Interviewer: The target is a pyridoxamine 5'-phosphate oxidase N-terminal domain-containing protein from Streptosporangiales: MASGKRDKIKMSPEEIAAFLDESFKVQVATIGKDGEPHLVTMFYALLEGRIAFTTYRSSQKVLNLRRDPTMTCLVEDGVQYSELRGVALYGTGRIVEDMDELMKVGVVVGSRMAGLPVPKVGEPVDPAFAEGVRQAMSKRVLVVMEPDRIVSWDHAKA

The starting design is an 84-residue minibinder: GKTREEQIAETKAKIAETEAKLQRAKREYRELLGADPDLSTVEAADDADDEVADNDALENLLFLIIIYLPMLKGAREKLAALEQ

In silico complex, binder last:
């Protein structure tokens, strides 16, 4: 594999962390029961540096992950070629049903979606907002991306 | 600190903004499903039937509606207390 230009635009671990921290949406691929790729867009938060999102426990992506935990995530942005950035993460999705863990991610994602100031994990939020998030999490699970391999590119480094 | 009058104005603005966001979410729900959401309770609003559970746009929309309902309730209660 030729490494020259590809290595130049590869993100460092610190650059990957910063990129994932400033992005909001992730493309999530799971394996359907007939081998069909299932692809969705999710809002996410970083849970201890890992991509995590909440979703209905009955959703197709959760059914897929319970059968085969293989999951691929893509976060990217940019319009013009010289602005393109991306991180692709290959690995598995771990399903977490612990309400405290769900709330950590749900509050961040909920704030972002509702156009509210986005809190850090553990930061106090309005109790009425927190109650709404808690009620929503009762029907949901947390999915945490467990990456085995990461690929990245930042064309501004070219 | 803020005066009582400033707190009243601030709370009214928050109610108006959140109400507008809720109404937009309700319109989108109706457009996608052909019916208004049942907002009588949060449990009724968070209807996770097969169509909703398999549609990420609907999932996000219901998450927003469920957040806005208690926020409006809380803000309206605050306004009532401030105006006594």
């Amino acid at each position: 594999m030729a490494s020259g230009k590809r290595d130049k635009i590869k993100m460092s671990p610190e650059e990957i962390a910063a990129f994932l921290d400033e992005s909001f949406k992730v493309q999530v691929a799971t394996i359907g029961k007939d081998g069909e790729p299932h692809l969705v867009t999710m809002f996410y938060a970083l849970l201890e540096g890992r991509i995590a999102f909440t979703t209905y426990r009955s959703s197709q992506k959760v059914l897929n992950l319970r059968r085969d935990p293989t999951m691929t995530c893509l976060v990217e942005d940019g319009v013009q070629y010289s602005e393109l950035r991306g991180v692709a993460l290959y690995g598995t999705g771990r399903i977490v049903e612990d309400m405290d863990e769900l709330m950590k991610v749900g509050v961040v994602v909920g704030s972002r979606m509702a156009g509210l100031p986005v809190p850090k994990v553990g930061e106090p939020v309005d109790p009425a907002f927190a109650e709404g998030v808690r009620q929503a999490m009762s029907k949901r699970v947390l999915v945490v991306m467990e990456p085995d391999r990461i690929v990245s590119w930042d064309h501004a480094k070219a | 600190g803020k005066t009582r009058e400033e707190q009243i104005a601030e709370t009214k603005a928050k109610i108006a903004e959140t109400e507008a966001k809720l109404q937009r979410a309700k319109r989108e729900y109706r457009e996608l499903l052909g019916a208004d959401p049942d907002l009588s309770t949060v449990e009724a609003a968070d209807d996770a039937d097969d169509e909703v559970a398999d549609n990420d746009a609907l999932e996000n929309l219901l998450f927003l509606i469920i957040i806005y309902l208690p926020m409006l309730k809380g803000a309206r209660e605050k306004l009532a207390a401030l105006e006594q």

How does it sit?

Designer: Every structure and outcome here is computed, with nothing measured. The binder's third helix lays Phe63, Leu64, Ile66 and Ile67 against the target helices carrying Met113 and Ala136. Its acidic second helix and following loop meet a more polar region around the target's Tyr56, Lys139 and Arg140.

Interviewer: Does swapping the binder's Glu59 to Gln compromise recognition of the target?

Designer: Yes, predicted recognition is compromised. In the third helix, glutamate forms a salt bridge with the target's Lys61 and hydrogen bonds with its Thr55 and Tyr56 backbone. Neutral glutamine gives these up, which may outweigh its new backbone bond to target Arg140. The start remains the parent, the best design so far.

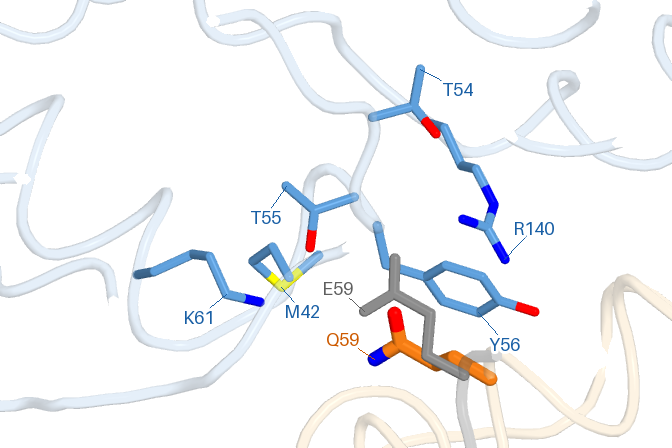
Glu59 to Gln, with the old side chain gray, the new one orange, and target residues including Thr55, Tyr56 and Lys61 blue. The close-ups each come from a single predicted structure, whose polar contacts are dashed; some don't hold up in repeat predictions, and the text doesn't count them.

Interviewer: Tell me if Pro70 to Asn compromises binding.

Designer: It doesn't; it greatly strengthens predicted binding. Proline rests against the target's Gly132, while asparagine also reaches its Glu131 and hydrogen-bonds to its Gln135. Removing proline may steady the third helix too, by restoring a backbone hydrogen-bond donor. Asn70 is carried forward.

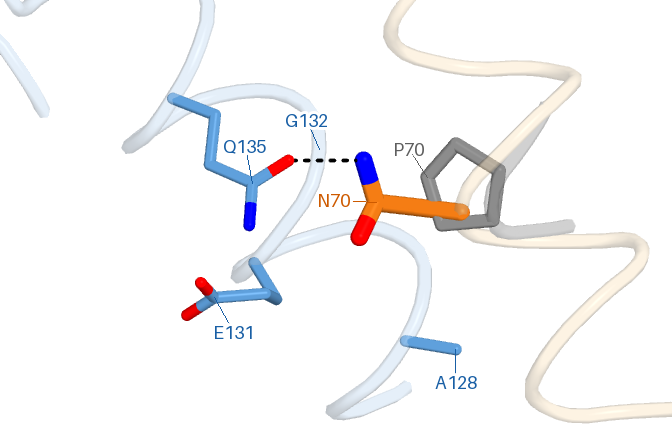
Pro70 to Asn beside target Glu131, Gly132 and Gln135.

Interviewer: Does Phe63 to Val improve binding, or is it a liability?

Designer: It's a predicted liability. The ring spans both target helices, touching Gly106, Gly110, Met113, Val133, Ala136 and Met137. Of those, the shorter valine reaches only Met113 and Ala136, and the binder shifts position. Phe63 stays.

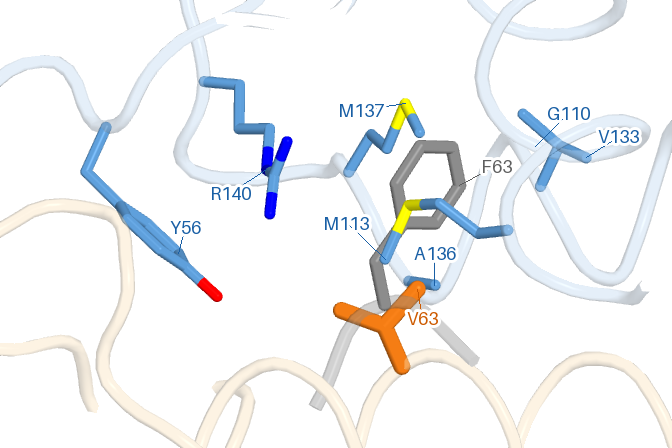
Phe63 to Val among target Gly110, Met113, Val133 and Ala136.

Interviewer: Is binding enhanced by Asp49 to Glu together with Phe63 to Gln?

Designer: No, it's predicted to be greatly diminished. Position 49, in the second helix, loses its salt bridge to the target's Lys139. Gln63 hydrogen-bonds to target Arg140 but puts a polar amide into largely nonpolar surroundings. Either swap could be responsible, and neither is kept.

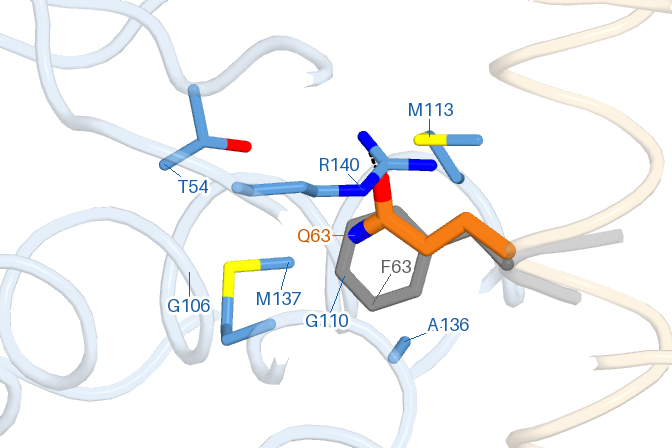
Phe63 to Gln near target Met113, Met137 and Arg140.

Interviewer: If we swap Asp46 to Leu, does the binder hold on any differently?

Designer: Yes, it's expected to hold on better. This second-helix residue keeps its backbone hydrogen bond to the target's Lys139 and loses the salt bridge, so the contacts don't explain the gain. Leucine may favor the helix or ease repulsion in an acidic stretch. Leu46 joins the parent.

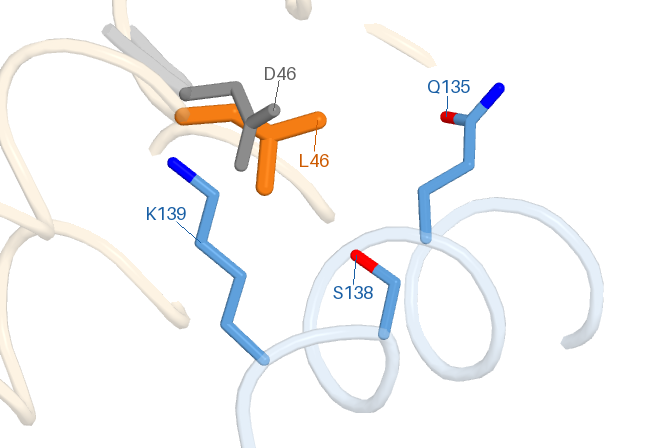
Asp46 to Leu beside target Gln135, Ser138 and Lys139.

Interviewer: Evaluate Phe63 to Val against this new parent.

Designer: It's predicted to underperform by a wide margin. The ring's broad contact, now extending to the target's Arg140, again shrinks to its Met113 and Ala136. The binder's Ile67 also leaves target Gly110, suggesting poorer packing nearby. The swap is dropped.

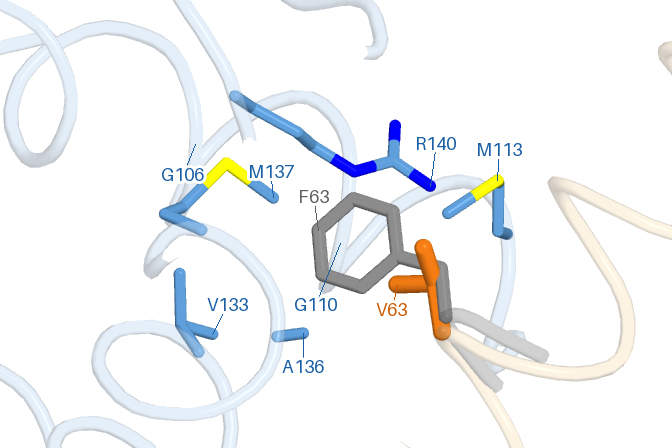
Phe63 to Val amid target Gly110, Met113, Ala136 and Arg140.

Interviewer: Does Glu59 to Gln, paired with Tyr68 to Phe, compromise recognition?

Designer: No, predicted recognition improves, and both swaps are kept. Gln59 gives up salt bridges to the target's Lys61 and Arg140 but stays against its Tyr56. Phe68, in the third helix, sheds a hydroxyl and still touches target Ala114, perhaps a better nonpolar match. The contacts show no clear gain, though. Gln59 alone hurt an earlier parent, but Phe68 is untested alone, so the credit belongs to the pair.

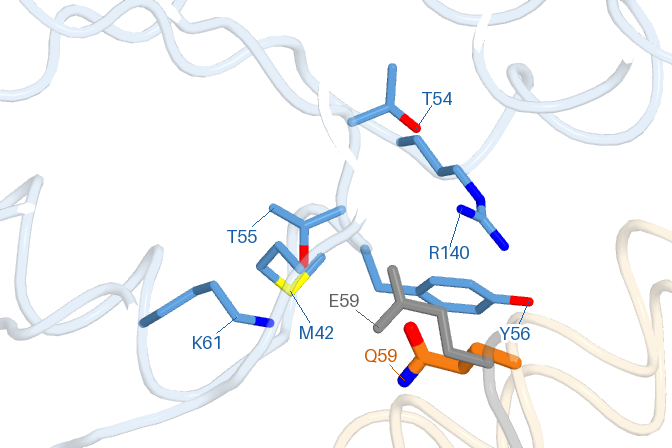
Glu59 to Gln near target Tyr56, Lys61 and Arg140.

Interviewer: Tell me if Phe63 to Val compromises binding now.

Designer: No, predicted binding is about intact. Valine keeps the target's Met113, Ala136 and, this time, Met137, while losing its Gly110 and Val133. Retaining that methionine may help, and the cost of a smaller side chain seems to depend on the parent. With no gain, Phe63 stays.

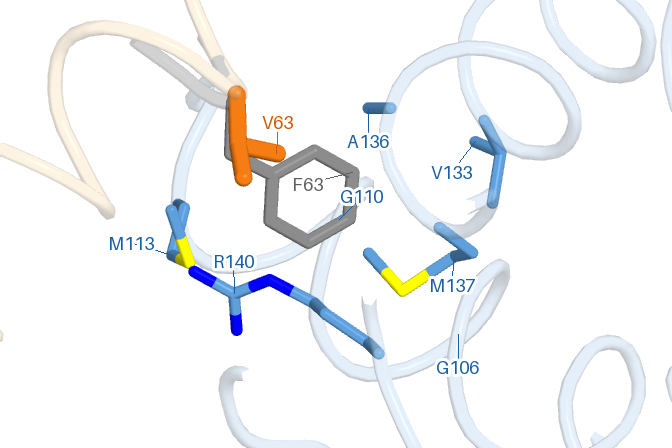
Phe63 to Val facing target Met113, Ala136 and Met137.

Interviewer: Does Lys14 to Ile improve binding, or is it a liability?

Designer: Neither; it's predicted to be neutral. This first-helix lysine only grazes the target's Asp126, and isoleucine finds no lasting contact, so little seems at stake. The parent is unchanged.

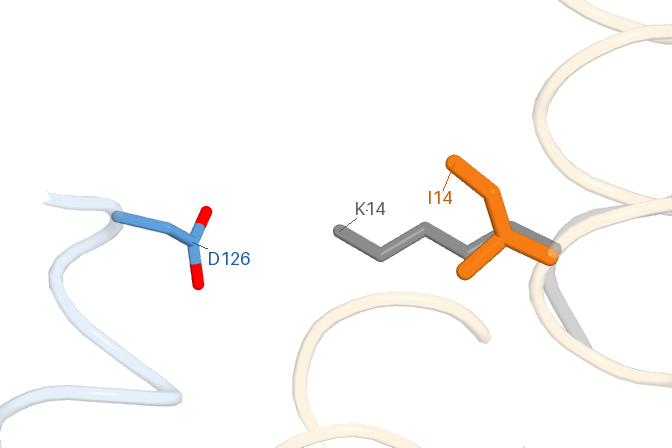
Lys14 to Ile with target Asp126.

Interviewer: Is binding enhanced by Gln59 to Arg plus Met71 to Glu?

Designer: No, modelled binding is sharply diminished. Arg59 stays on the target's Tyr56 but loses the backbone bond to its Arg140, and brings positive charge to a basic region. In the third helix, Met71 nestles against target Leu116 and Phe129, which charged glutamate hardly reaches. Both are plausible costs that this round can't separate, and both swaps are dropped.

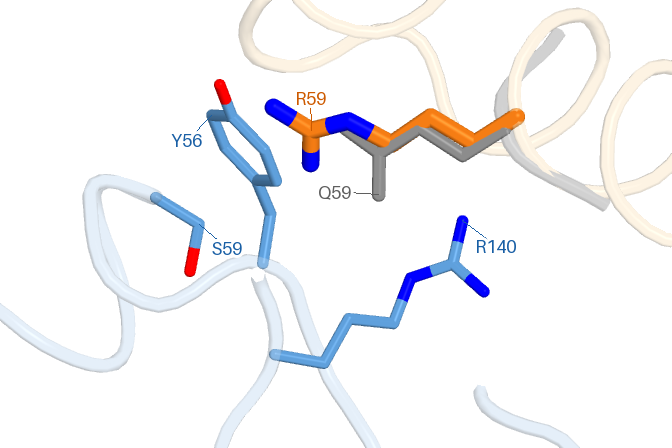
Gln59 to Arg beside target Tyr56, Ser59 and Arg140.

Interviewer: If we swap Val42 to Leu, does the binder hold on any differently?

Designer: Yes, its predicted hold weakens. Valine in the second helix sits against the target's Gln135, whereas leucine only brushes it, although the binder's Leu46 picks up that contact. The shorter, branched shape may simply fit better. Val42 stays.

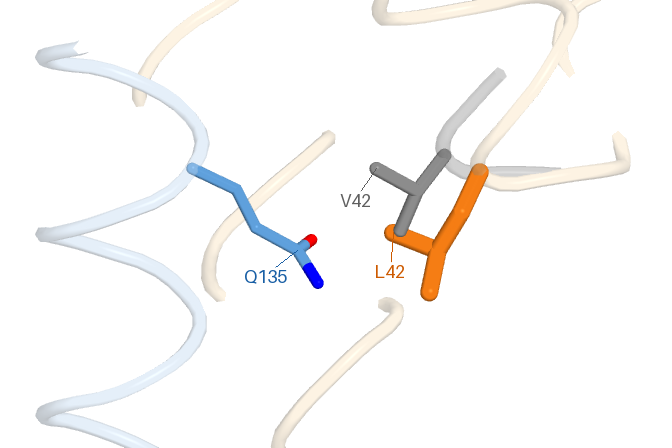
Val42 to Leu next to target Gln135.

Interviewer: Evaluate Met71 to Leu compared with the parent.

Designer: It probably matches the parent in predicted binding. Leucine keeps the target's Phe129 and trades its Leu116 for Ala128, suggesting that a similarly sized nonpolar side chain can do the job. Met71 is retained.

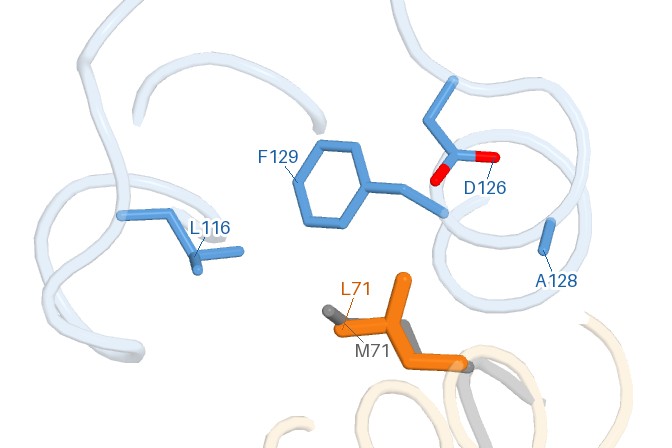
Met71 to Leu near target Leu116, Ala128 and Phe129.

Interviewer: Does Ala53 to Met with Ile66 to Asn compromise recognition?

Designer: Yes, predicted recognition is severely compromised. In the loop, Met53 lies against the target's Tyr56, which alanine only skims. Asn66 replaces isoleucine's packing against target Gly132 and Ala136 with a hydrogen bond to that glycine's backbone. Lost nonpolar contact could be the cost, but neither swap is isolated. The parent stands.

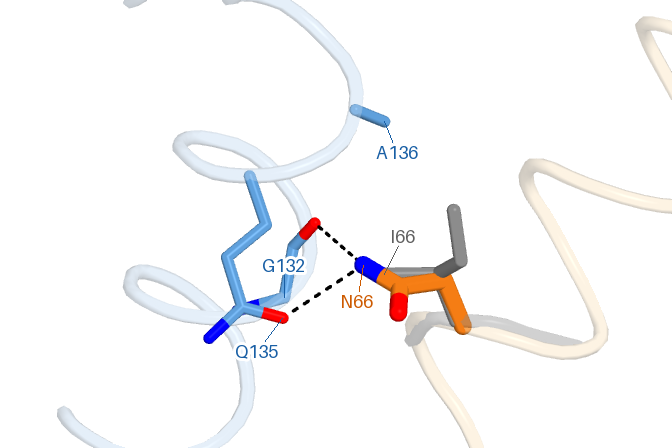
Ile66 to Asn beside target Gly132, Gln135 and Ala136.

Interviewer: Tell me if Leu64 to Met compromises binding.

Designer: No, computed binding is about the same. Methionine keeps the target's Met113 and loses its Ala114. Elsewhere, the binder's Lys14 and Lys21 gain polar contacts with target Asp126 and Gly115, respectively, which may compensate. Leu64 stays.

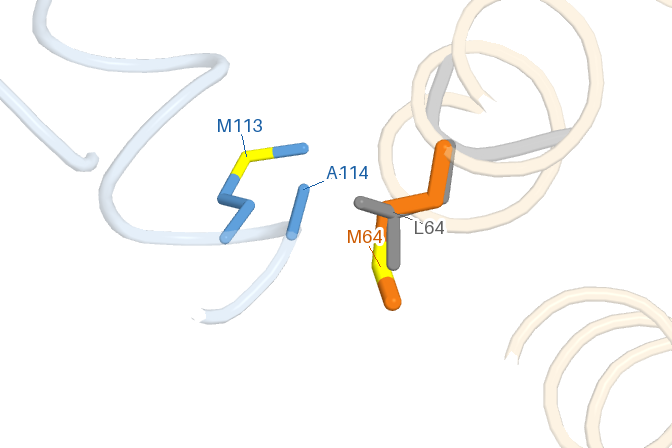
Leu64 to Met beside target Met113 and Ala114.

Interviewer: Does Asp49 to Ala improve binding, or is it a liability?

Designer: It improves predicted binding, though the contacts don't show why. Aspartate hydrogen-bonds to the target's Tyr56, which alanine scarcely meets, and the binder's Leu46 exchanges its backbone bond to target Lys139 for packing. As at position 46, less charge and a stronger helix preference may help. Glutamate, tried here only in a losing pair, kept the charge. Ala49 is carried forward.

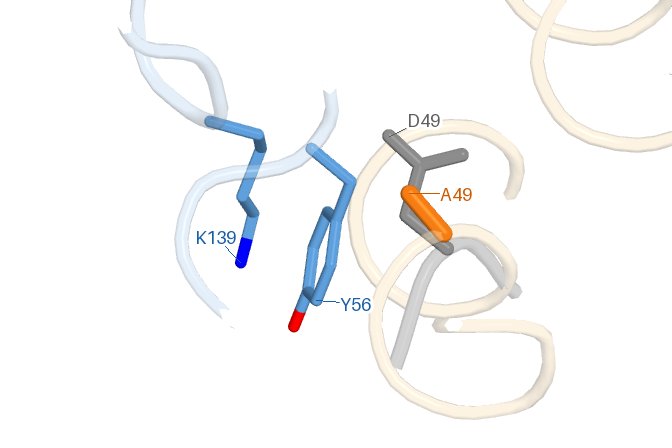
Asp49 to Ala with target Tyr56 and Lys139.

Interviewer: Is binding enhanced by Gln59 to Lys with Met71 to Tyr?

Designer: No, it's expected to be much diminished. Like arginine, Lys59 keeps the target's Tyr56 but loses the backbone bond to its Arg140. Tyr71 loses methionine's packing against target Leu116 and Phe129. Charge repulsion, a poorly fitting ring or both may be at work. Neither swap is kept.

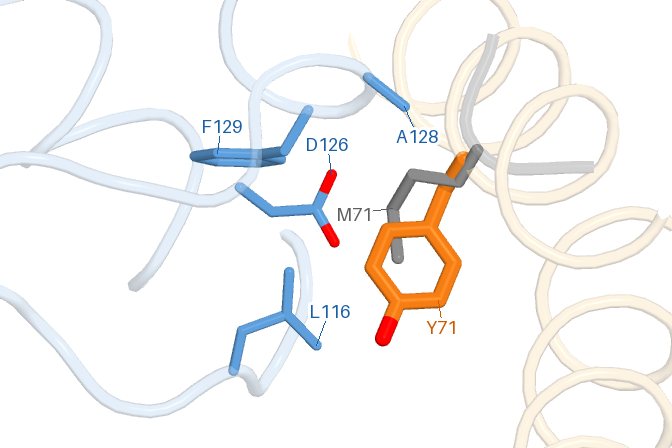
Met71 to Tyr near target Leu116, Asp126, Ala128 and Phe129.

Interviewer: If we swap Ala53 to Gly, does the binder hold on any differently?

Designer: Not really; the predicted hold is much as before. In this parent alanine rests on the target's Tyr56, and glycine mostly lets go. Perhaps offsetting that, the binder's Asp54 meets target Ser59, and its Asn60 hydrogen-bonds to target Arg140. Ala53 stays.

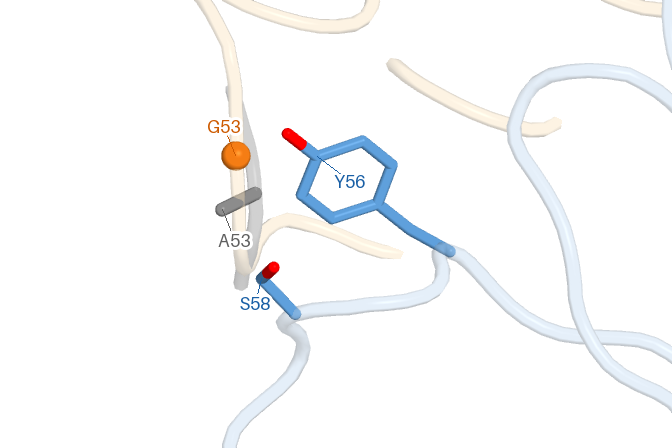
Ala53 to Gly beside target Tyr56 and Ser58.

Interviewer: Evaluate Lys21 to Trp compared with the parent.

Designer: It probably matches the parent, by prediction. The first-helix lysine hydrogen-bonds to the backbone of the target's Ala114, while tryptophan makes no consistent contact, so that bond seems dispensable. The parent is retained.

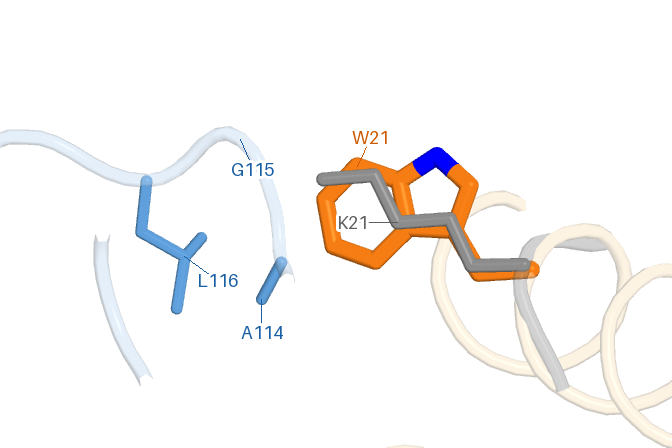
Lys21 to Trp near target Ala114, Gly115 and Leu116.

Interviewer: Which design comes out best overall?

Designer: The one carrying Asp46 to Leu, Asp49 to Ala, Glu59 to Gln, Tyr68 to Phe and Pro70 to Asn. It's predicted to bind far better than the start, with a confidently modelled interface: GKTREEQIAETKAKIAETEAKLQRAKREYRELLGADPDLSTVEAALDAADEVADNDALQNLLFLIIIFLNMLKGAREKLAALEQ

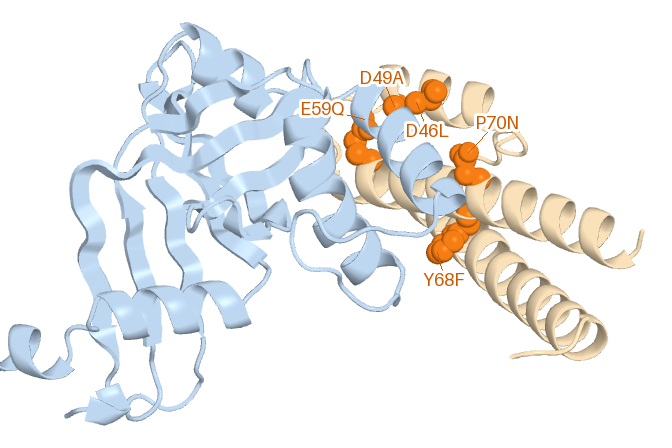
The final complex, with the target pale blue, the binder pale orange, and side chains that differ from the start as orange spheres.

Interviewer: What does this target want from a binder?

Designer: The predictions favor a nonpolar face on the third helix, with Phe63, Leu64, Ile66, Ile67 and Phe68 covering the target helices around Met113 and Ala136. Phenylalanine is the safest choice at 63, since valine matches it in only one parent. Position 71 suits methionine or leucine against target Phe129, and position 70 strongly favors asparagine, bonded to target Gln135, over proline.

In the second helix, they favor valine over leucine at 42, and uncharged, helix-friendly residues at 46 and 49, even at the cost of polar contacts. Glutamine at 59 is supported only alongside Phe68. They disfavor a positive charge at 59, polar amides at 63 or 66, and glutamate or tyrosine at 71, though each of those warnings comes from paired swaps.